# Side-chain changes in a minibinder against an HTH LytTR-type domain

## The starting design

The starting design was a 70-residue minibinder directed at an HTH LytTR-type domain-containing protein from Eubacteriales.

Target sequence: MNVIVEEQEDLIEDQVVIYCREENQEIRKIKGFIKNINTKLCTSLDFKKVMITPDEIYYIESVDKKTFVYIKDKVLECSLKLYEIEDRFKEFSFFRANKSTIVNVMYIKDINILLNRNLLVTLESKEKITISRRNVKDFRKLIGWE

Starting binder sequence: SLTEEEVEELLKKASPSDDGDSFAHAVFRFVRFFMRLGTPREEIVEYLIRSFGISPELAEEVVDFLEREQ

This is the structural model for those sequences.
Amino acid sequence: MNVIVEEQEDLIEDQVVIYCREENQEIRKIKGFIKNINTKLCTSLDFKKVMITPDEIYYIESVDKKTFVYIKDKVLECSLKLYEIEDRFKEFSFFRANKSTIVNVMYIKDINILLNRNLLVTLESKEKITISRRNVKDFRKLIGWE
Amino acid sequence: SLTEEEVEELLKKASPSDDGDSFAHAVFRFVRFFMRLGTPREEIVEYLIRSFGISPELAEEVVDFLEREQ
Repeated sequence: MNVIVEEQEDLIEDQVVIYCREENQEIRKIKGFIKNINTKLCTSLDFKKVMITPDEIYYIESVDKKTFVYIKDKVLECSLKLYEIEDRFKEFSFFRANKSTIVNVMYIKDINILLNRNLLVTLESKEKITISRRNVKDFRKLIGWE
Repeated sequence: SLTEEEVEELLKKASPSDDGDSFAHAVFRFVRFFMRLGTPREEIVEYLIRSFGISPELAEEVVDFLEREQ
């Protein structure tokens, strides 16, 4: 796939144009990512609402019906449940790693295969998250591993 | 001072849900995250109490253990 960036000073707003022979699954994924990168998630910290974009998120963890959102330097709370976040950002790089965790695949540094066939992913934030065995097939498909 | 197993058991008992193992692991991930950022222990203890609803005494034991682990 060829990618060209052309700066034009007189544009009112940035534009993305995709030239393709047909809109296949790969093109639909690219389109979805572009549309969702600026979609905001409403979170909270210390009595304040904090609007973030999904590219800022390392991972999301549900504990005791609370949803914690891990970004570079903070842990935020979100009122949405994991399935609601999945639905809202389904064409972004989020993946449901297990019952309690959504991981942002963009921040995975390395992947280790465990003896029980779970995967252990290490994020750029150094957190280690287990992808449960039942989710491994879908994870491999998502990242193009098979 | 308490061992990892003793801290884990206290966290499991403090868990408001049946899944005390998940609660304890989440608490450890939360504290380790802030420790890697260099967050002062007093702030970590405050965040633990506020976010997880555990007692101040348990929050301090968790941080004490994880500081020793480093």

All structures and effects described here were computed from models of the complex and its interface, and none was measured.

The binder's second helix lay across the target's strands. Its A26, F30, F33, F34 and L37 covered a surface formed by target V63, Y70 and D73 to V75, while R29 and R36 formed salt bridges with target E61 and E127. From the third helix, R50 paired with target D46, and S51 and F52 rested on target F68. In a binder loop, P16 met target D64.

Each round altered the baseline, the best design up to that point, and was judged against it.

## Round 1: R29→K and F33→H

Binder R29 paired with target E61, and F33 lay against target Y70, D73, K74 and V75. With lysine and histidine in their places, predicted binding was far weaker. The binder could no longer be placed reliably, and the effects of the two changes could not be separated.

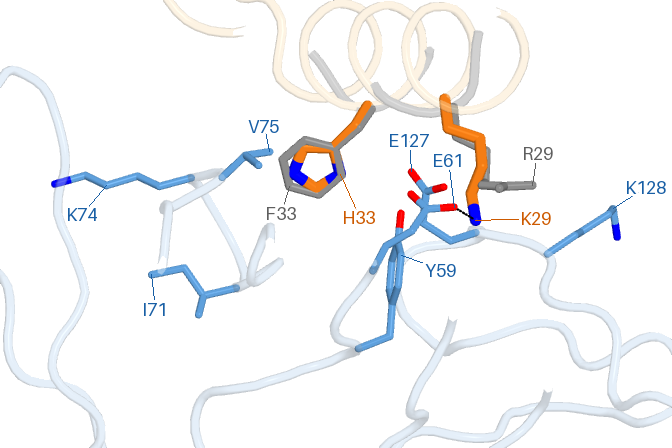
R29→K and F33→H near target E61, K74 and V75, with old side chains in gray, new ones in orange and target residues in blue. Each close-up shows one of several predicted models, with close polar atoms joined by dashes; the discussion ignores those that don't recur across predictions.

## Round 2: R36→W

Tryptophan replaced binder R36, which leaned on target K126 and bridged to E127. The calculation strongly disfavored the change and gave no dependable binding geometry. Losing the positive charge opposite E127 was a plausible cause.

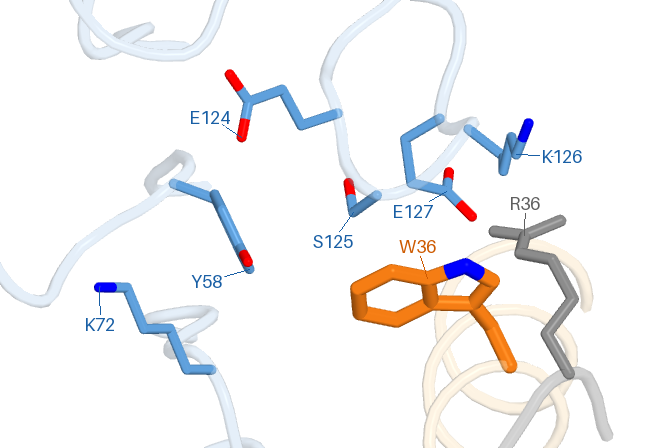
R36→W with target S125, K126 and E127.

## Round 3: F33→W

Binder F33, seated on target Y70 and D73 to V75, was enlarged to tryptophan. Predicted affinity fell sharply, and the arrangement of the complex became uncertain. The double ring may have been too bulky for the site.

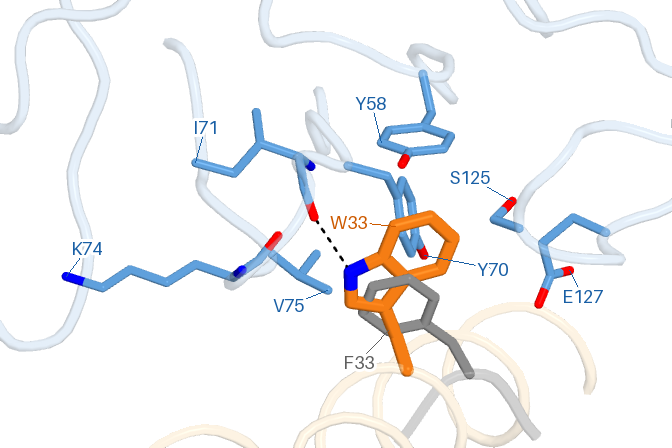
F33→W with target Y70, K74 and V75.

## Round 4: S22→H

Binder S22, in the second helix, had no lasting contact with the target. Its change to histidine was computed to be favorable and entered the baseline. H22 hydrogen-bonded to target E61 and lay against V63, apparently spanning a gap too wide for serine.

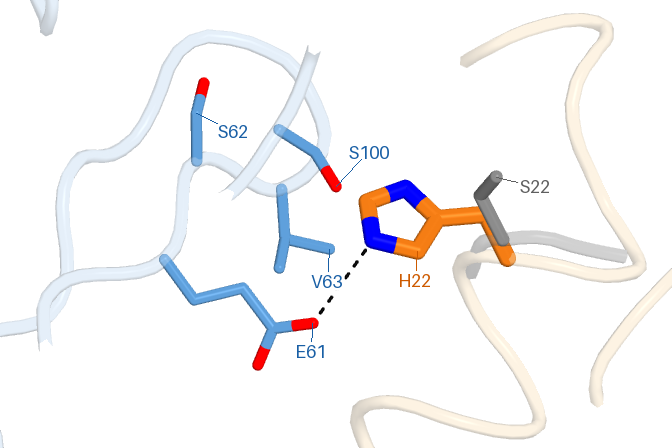
S22→H with target E61, V63 and S100.

## Round 5: R29→H and R50→L

These changes replaced the binder arginines paired with target E61 and D46, respectively. Predicted binding was much weaker, with no trustworthy placement of the binder. Leucine is uncharged and histidine mostly so, which suggested that at least one of the salt bridges mattered.

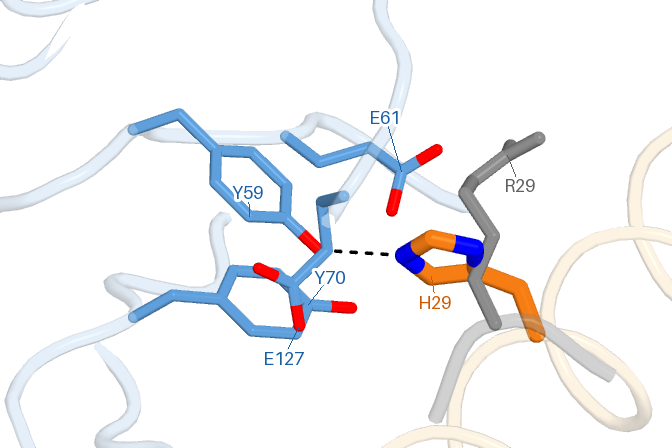
R29→H with target Y59, E61 and Y70.

## Round 6: F33→H

Histidine alone was substituted for binder F33, which now touched target Y70, K74 and V75. The change was computed to be highly unfavorable, and the docking was again uncertain. A smaller, polar ring probably covered target Y70 and V75 less well in this design.

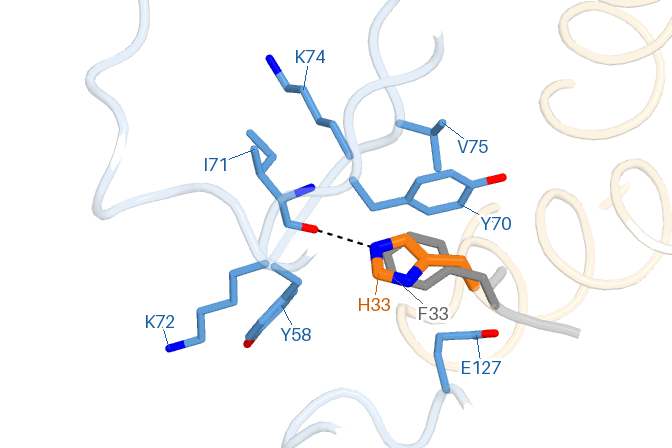
F33→H with target Y70, K74 and V75.

## Round 7: S15→A

Binder S15, a loop residue that only grazed target D64, became alanine. Predicted affinity was essentially unchanged, and the baseline was retained. A15 made no consistent contact, so the serine had probably contributed little.

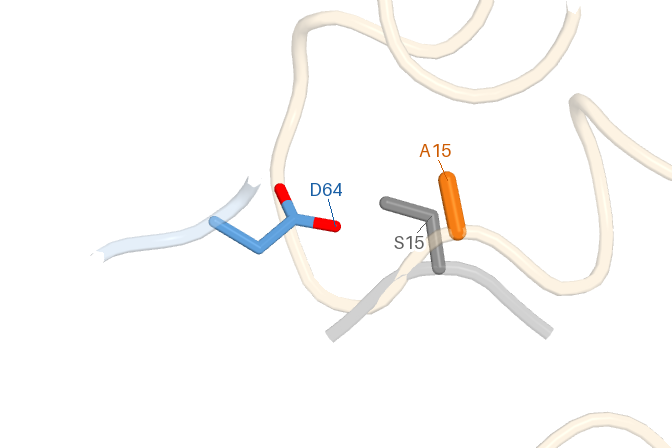
S15→A with target D64.

## Round 8: F34→Y

A hydroxyl was added to binder F34, whose ring sat on target V75. Predicted binding was stronger, and Y34 was carried forward. The tyrosine kept that contact, extended to target K74 and hydrogen-bonded to the V75 backbone. It seemed to supply a polar partner for the strand without sacrificing aromatic packing.

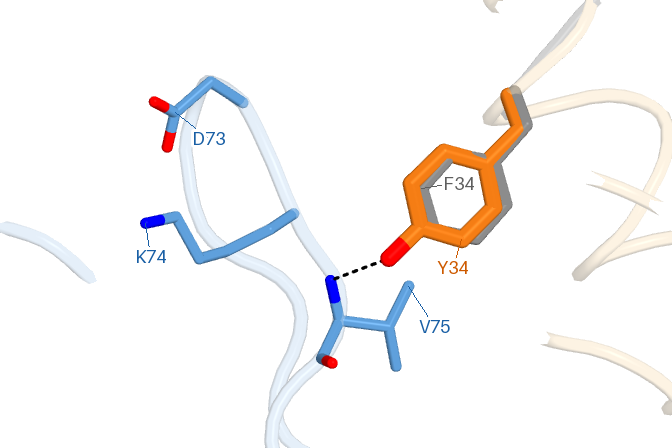
F34→Y with target D73, K74 and V75.

## Round 9: R36→W

Binder R36, still touching target K126 and paired with E127, was changed to tryptophan in the updated baseline. Predicted affinity fell, though less steeply than in round 2. W36 lay against target S125 and K126, but the salt bridge was gone. Binder F33 gained contact with target Y58 and S125, while binder S17 and F23 lost target D64. The added packing apparently did not make up for these losses.

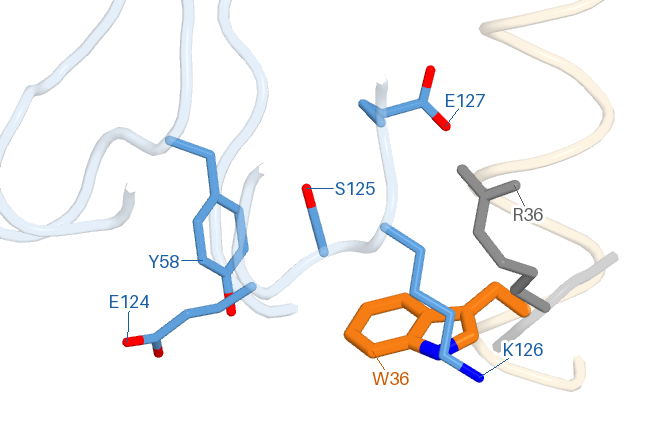
R36→W with target S125, K126 and E127.

## Round 10: A26→G and F33→H

Binder A26 rested on target V63, and F33 on target Y70 and D73 to V75. Together, the changes were strongly disfavored by the calculation. G26 only brushed target E61, V63 and Y70. H33 stayed against target Y70 and V75 and hydrogen-bonded to the backbone of I71 and K74. Binder H22 traded its bond to target E61 for one to the S62 backbone, and binder R29 gained a bridge to target E127. Reduced nonpolar packing may have been responsible, and glycine can also loosen a helix, but its share was unknown.

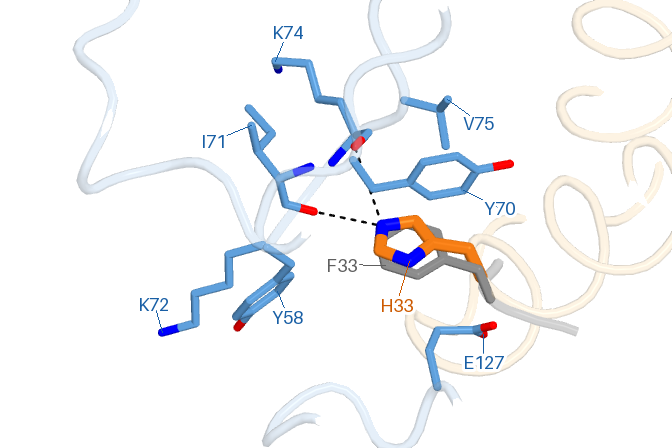
F33→H with target Y70, I71, K74 and V75.

## Round 11: F33→H and R36→W

This round replaced both the binder ring over target Y70 and D73 to V75 and the arginine at target K126 and E127. Predicted binding was far weaker. H33 touched target Y58, Y70 and V75 and hydrogen-bonded to E127 and the I71 backbone, while W36 lay on target S125 and K126. The loss exceeded that from R36→W alone, suggesting that histidine added a cost despite its new bonds.

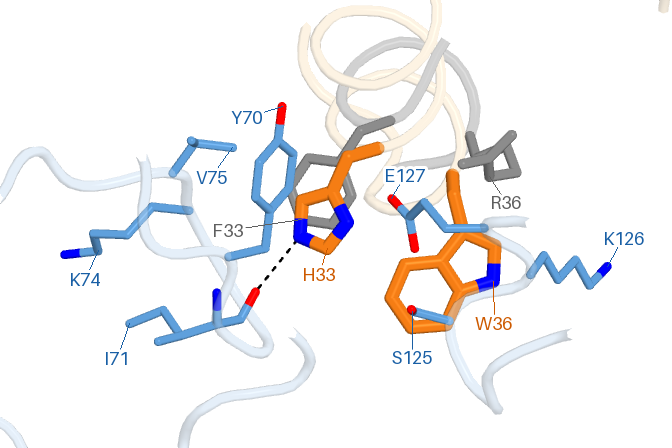
F33→H and R36→W with target Y70, V75, K126 and E127.

## Round 12: S51→A

Binder S51 touched target F68 and made a backbone hydrogen bond to K66. Alanine was computed to be about neutral and was not adopted. Both interactions survived, implying that neither needed the serine hydroxyl.

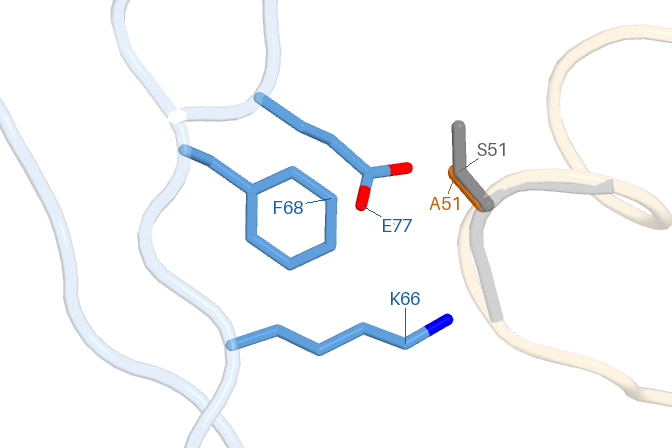
S51→A with target K66, F68 and E77.

## Round 13: L37→A and S51→R

Binder L37, against target D73, was shortened, and S51, at target K66 and F68, became arginine. Predicted affinity rose, and both changes joined the baseline. A37 still touched target D73. R51 left target F68 but kept the backbone bond to K66, adding a salt bridge with E77 and a hydrogen bond to the V75 backbone. Binder F33 also gained target Y58, and binder Y47 bonded to target D46. The new charge pair was an attractive explanation, although neither change was tested alone.

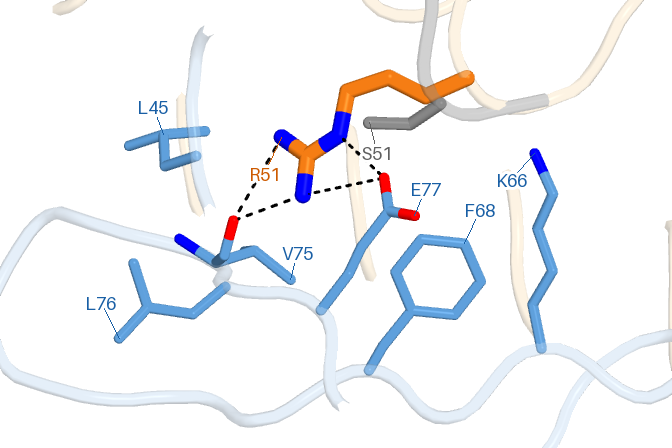
S51→R with target K66, V75 and E77.

## Round 14: F33→L

Binder F33 now reached target Y58 and E127 as well as Y70 and D73 to V75. With leucine there, predicted binding was weaker. L33 held the central contacts but missed target Y58 and E127. Binder H22 lost its hydrogen bonds to target E61 and S100, gaining one to the S62 backbone, and binder R36 lost its bond to the target S125 backbone. Hydrophobicity alone seemed insufficient, with ring shape probably also contributing.

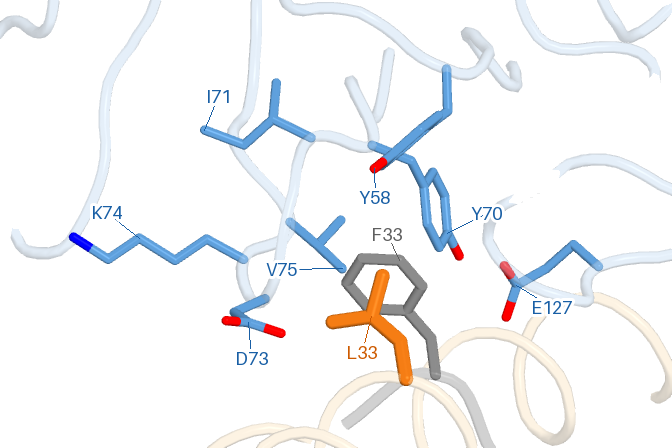
F33→L with target Y58, Y70, V75 and E127.

## Round 15: F52→H

Histidine replaced binder F52, which lay against target F68. The calculation showed no real preference, so phenylalanine stayed. H52 preserved the contact, and binder F30 also reached target F68, suggesting that either ring could serve here.

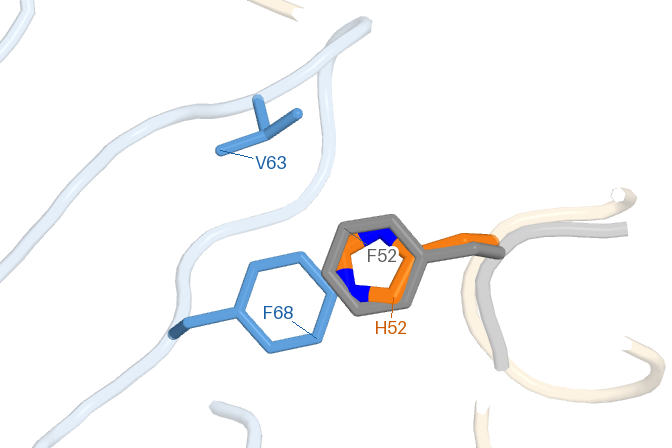
F52→H with target V63 and F68.

## Round 16: S17→G and F33→H

Binder S17 hydrogen-bonded to target D64, and F33 spanned target Y58, Y70, D73 to V75 and E127. With both changed, predicted affinity held about level, and the baseline stood. G17 lost steady contact with the target. H33 lay against target Y58, Y70, K74 and V75 and bonded to the backbone of I71 and K74. These contacts did not explain why histidine was tolerated here. The strengthened baseline or the accompanying glycine may have offset its cost.

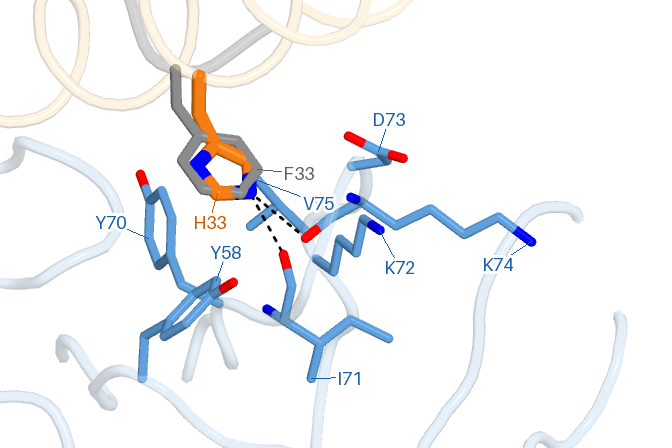
F33→H with target Y58, Y70, I71, K74 and V75.

## The resulting design

The best design came from round 13 and carried S22→H, F34→Y, L37→A and S51→R. Its interface was modelled with confidence, and its predicted binding was far stronger than at the start.

Final binder sequence: SLTEEEVEELLKKASPSDDGDHFAHAVFRFVRFYMRAGTPREEIVEYLIRRFGISPELAEEVVDFLEREQ

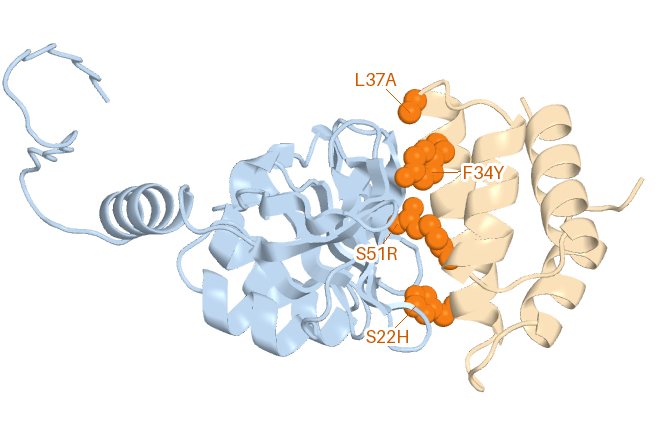
The final complex, with the target in pale blue, the binder in pale orange and side chains that differ from the start as orange spheres.

## What the predictions favored for this target

The predictions favored an aromatic center, with phenylalanine at binder position 33 over target Y58, Y70 and V75, and tyrosine at 34 bonding to the target's V75 backbone. Histidine at binder position 22 was preferred to serine beside target E61 and V63.

Around this center, the favored design set binder arginines against target acids: R29 with E61, R36 with E127, R50 with D46 and R51 with E77. Only R36 was probed alone, and R51 was favored in company with A37. Binder positions 15 and 52 tolerated alanine and histidine, respectively, without predicted gain.

The calculations argued against tryptophan at binder position 33 or 36 and leucine at 33. Histidine at 33 was at best neutral and usually accompanied a large predicted loss. Combinations that replaced binder R29 or R50, or put glycine at 26, were also strongly disfavored, although the individual costs remained unresolved.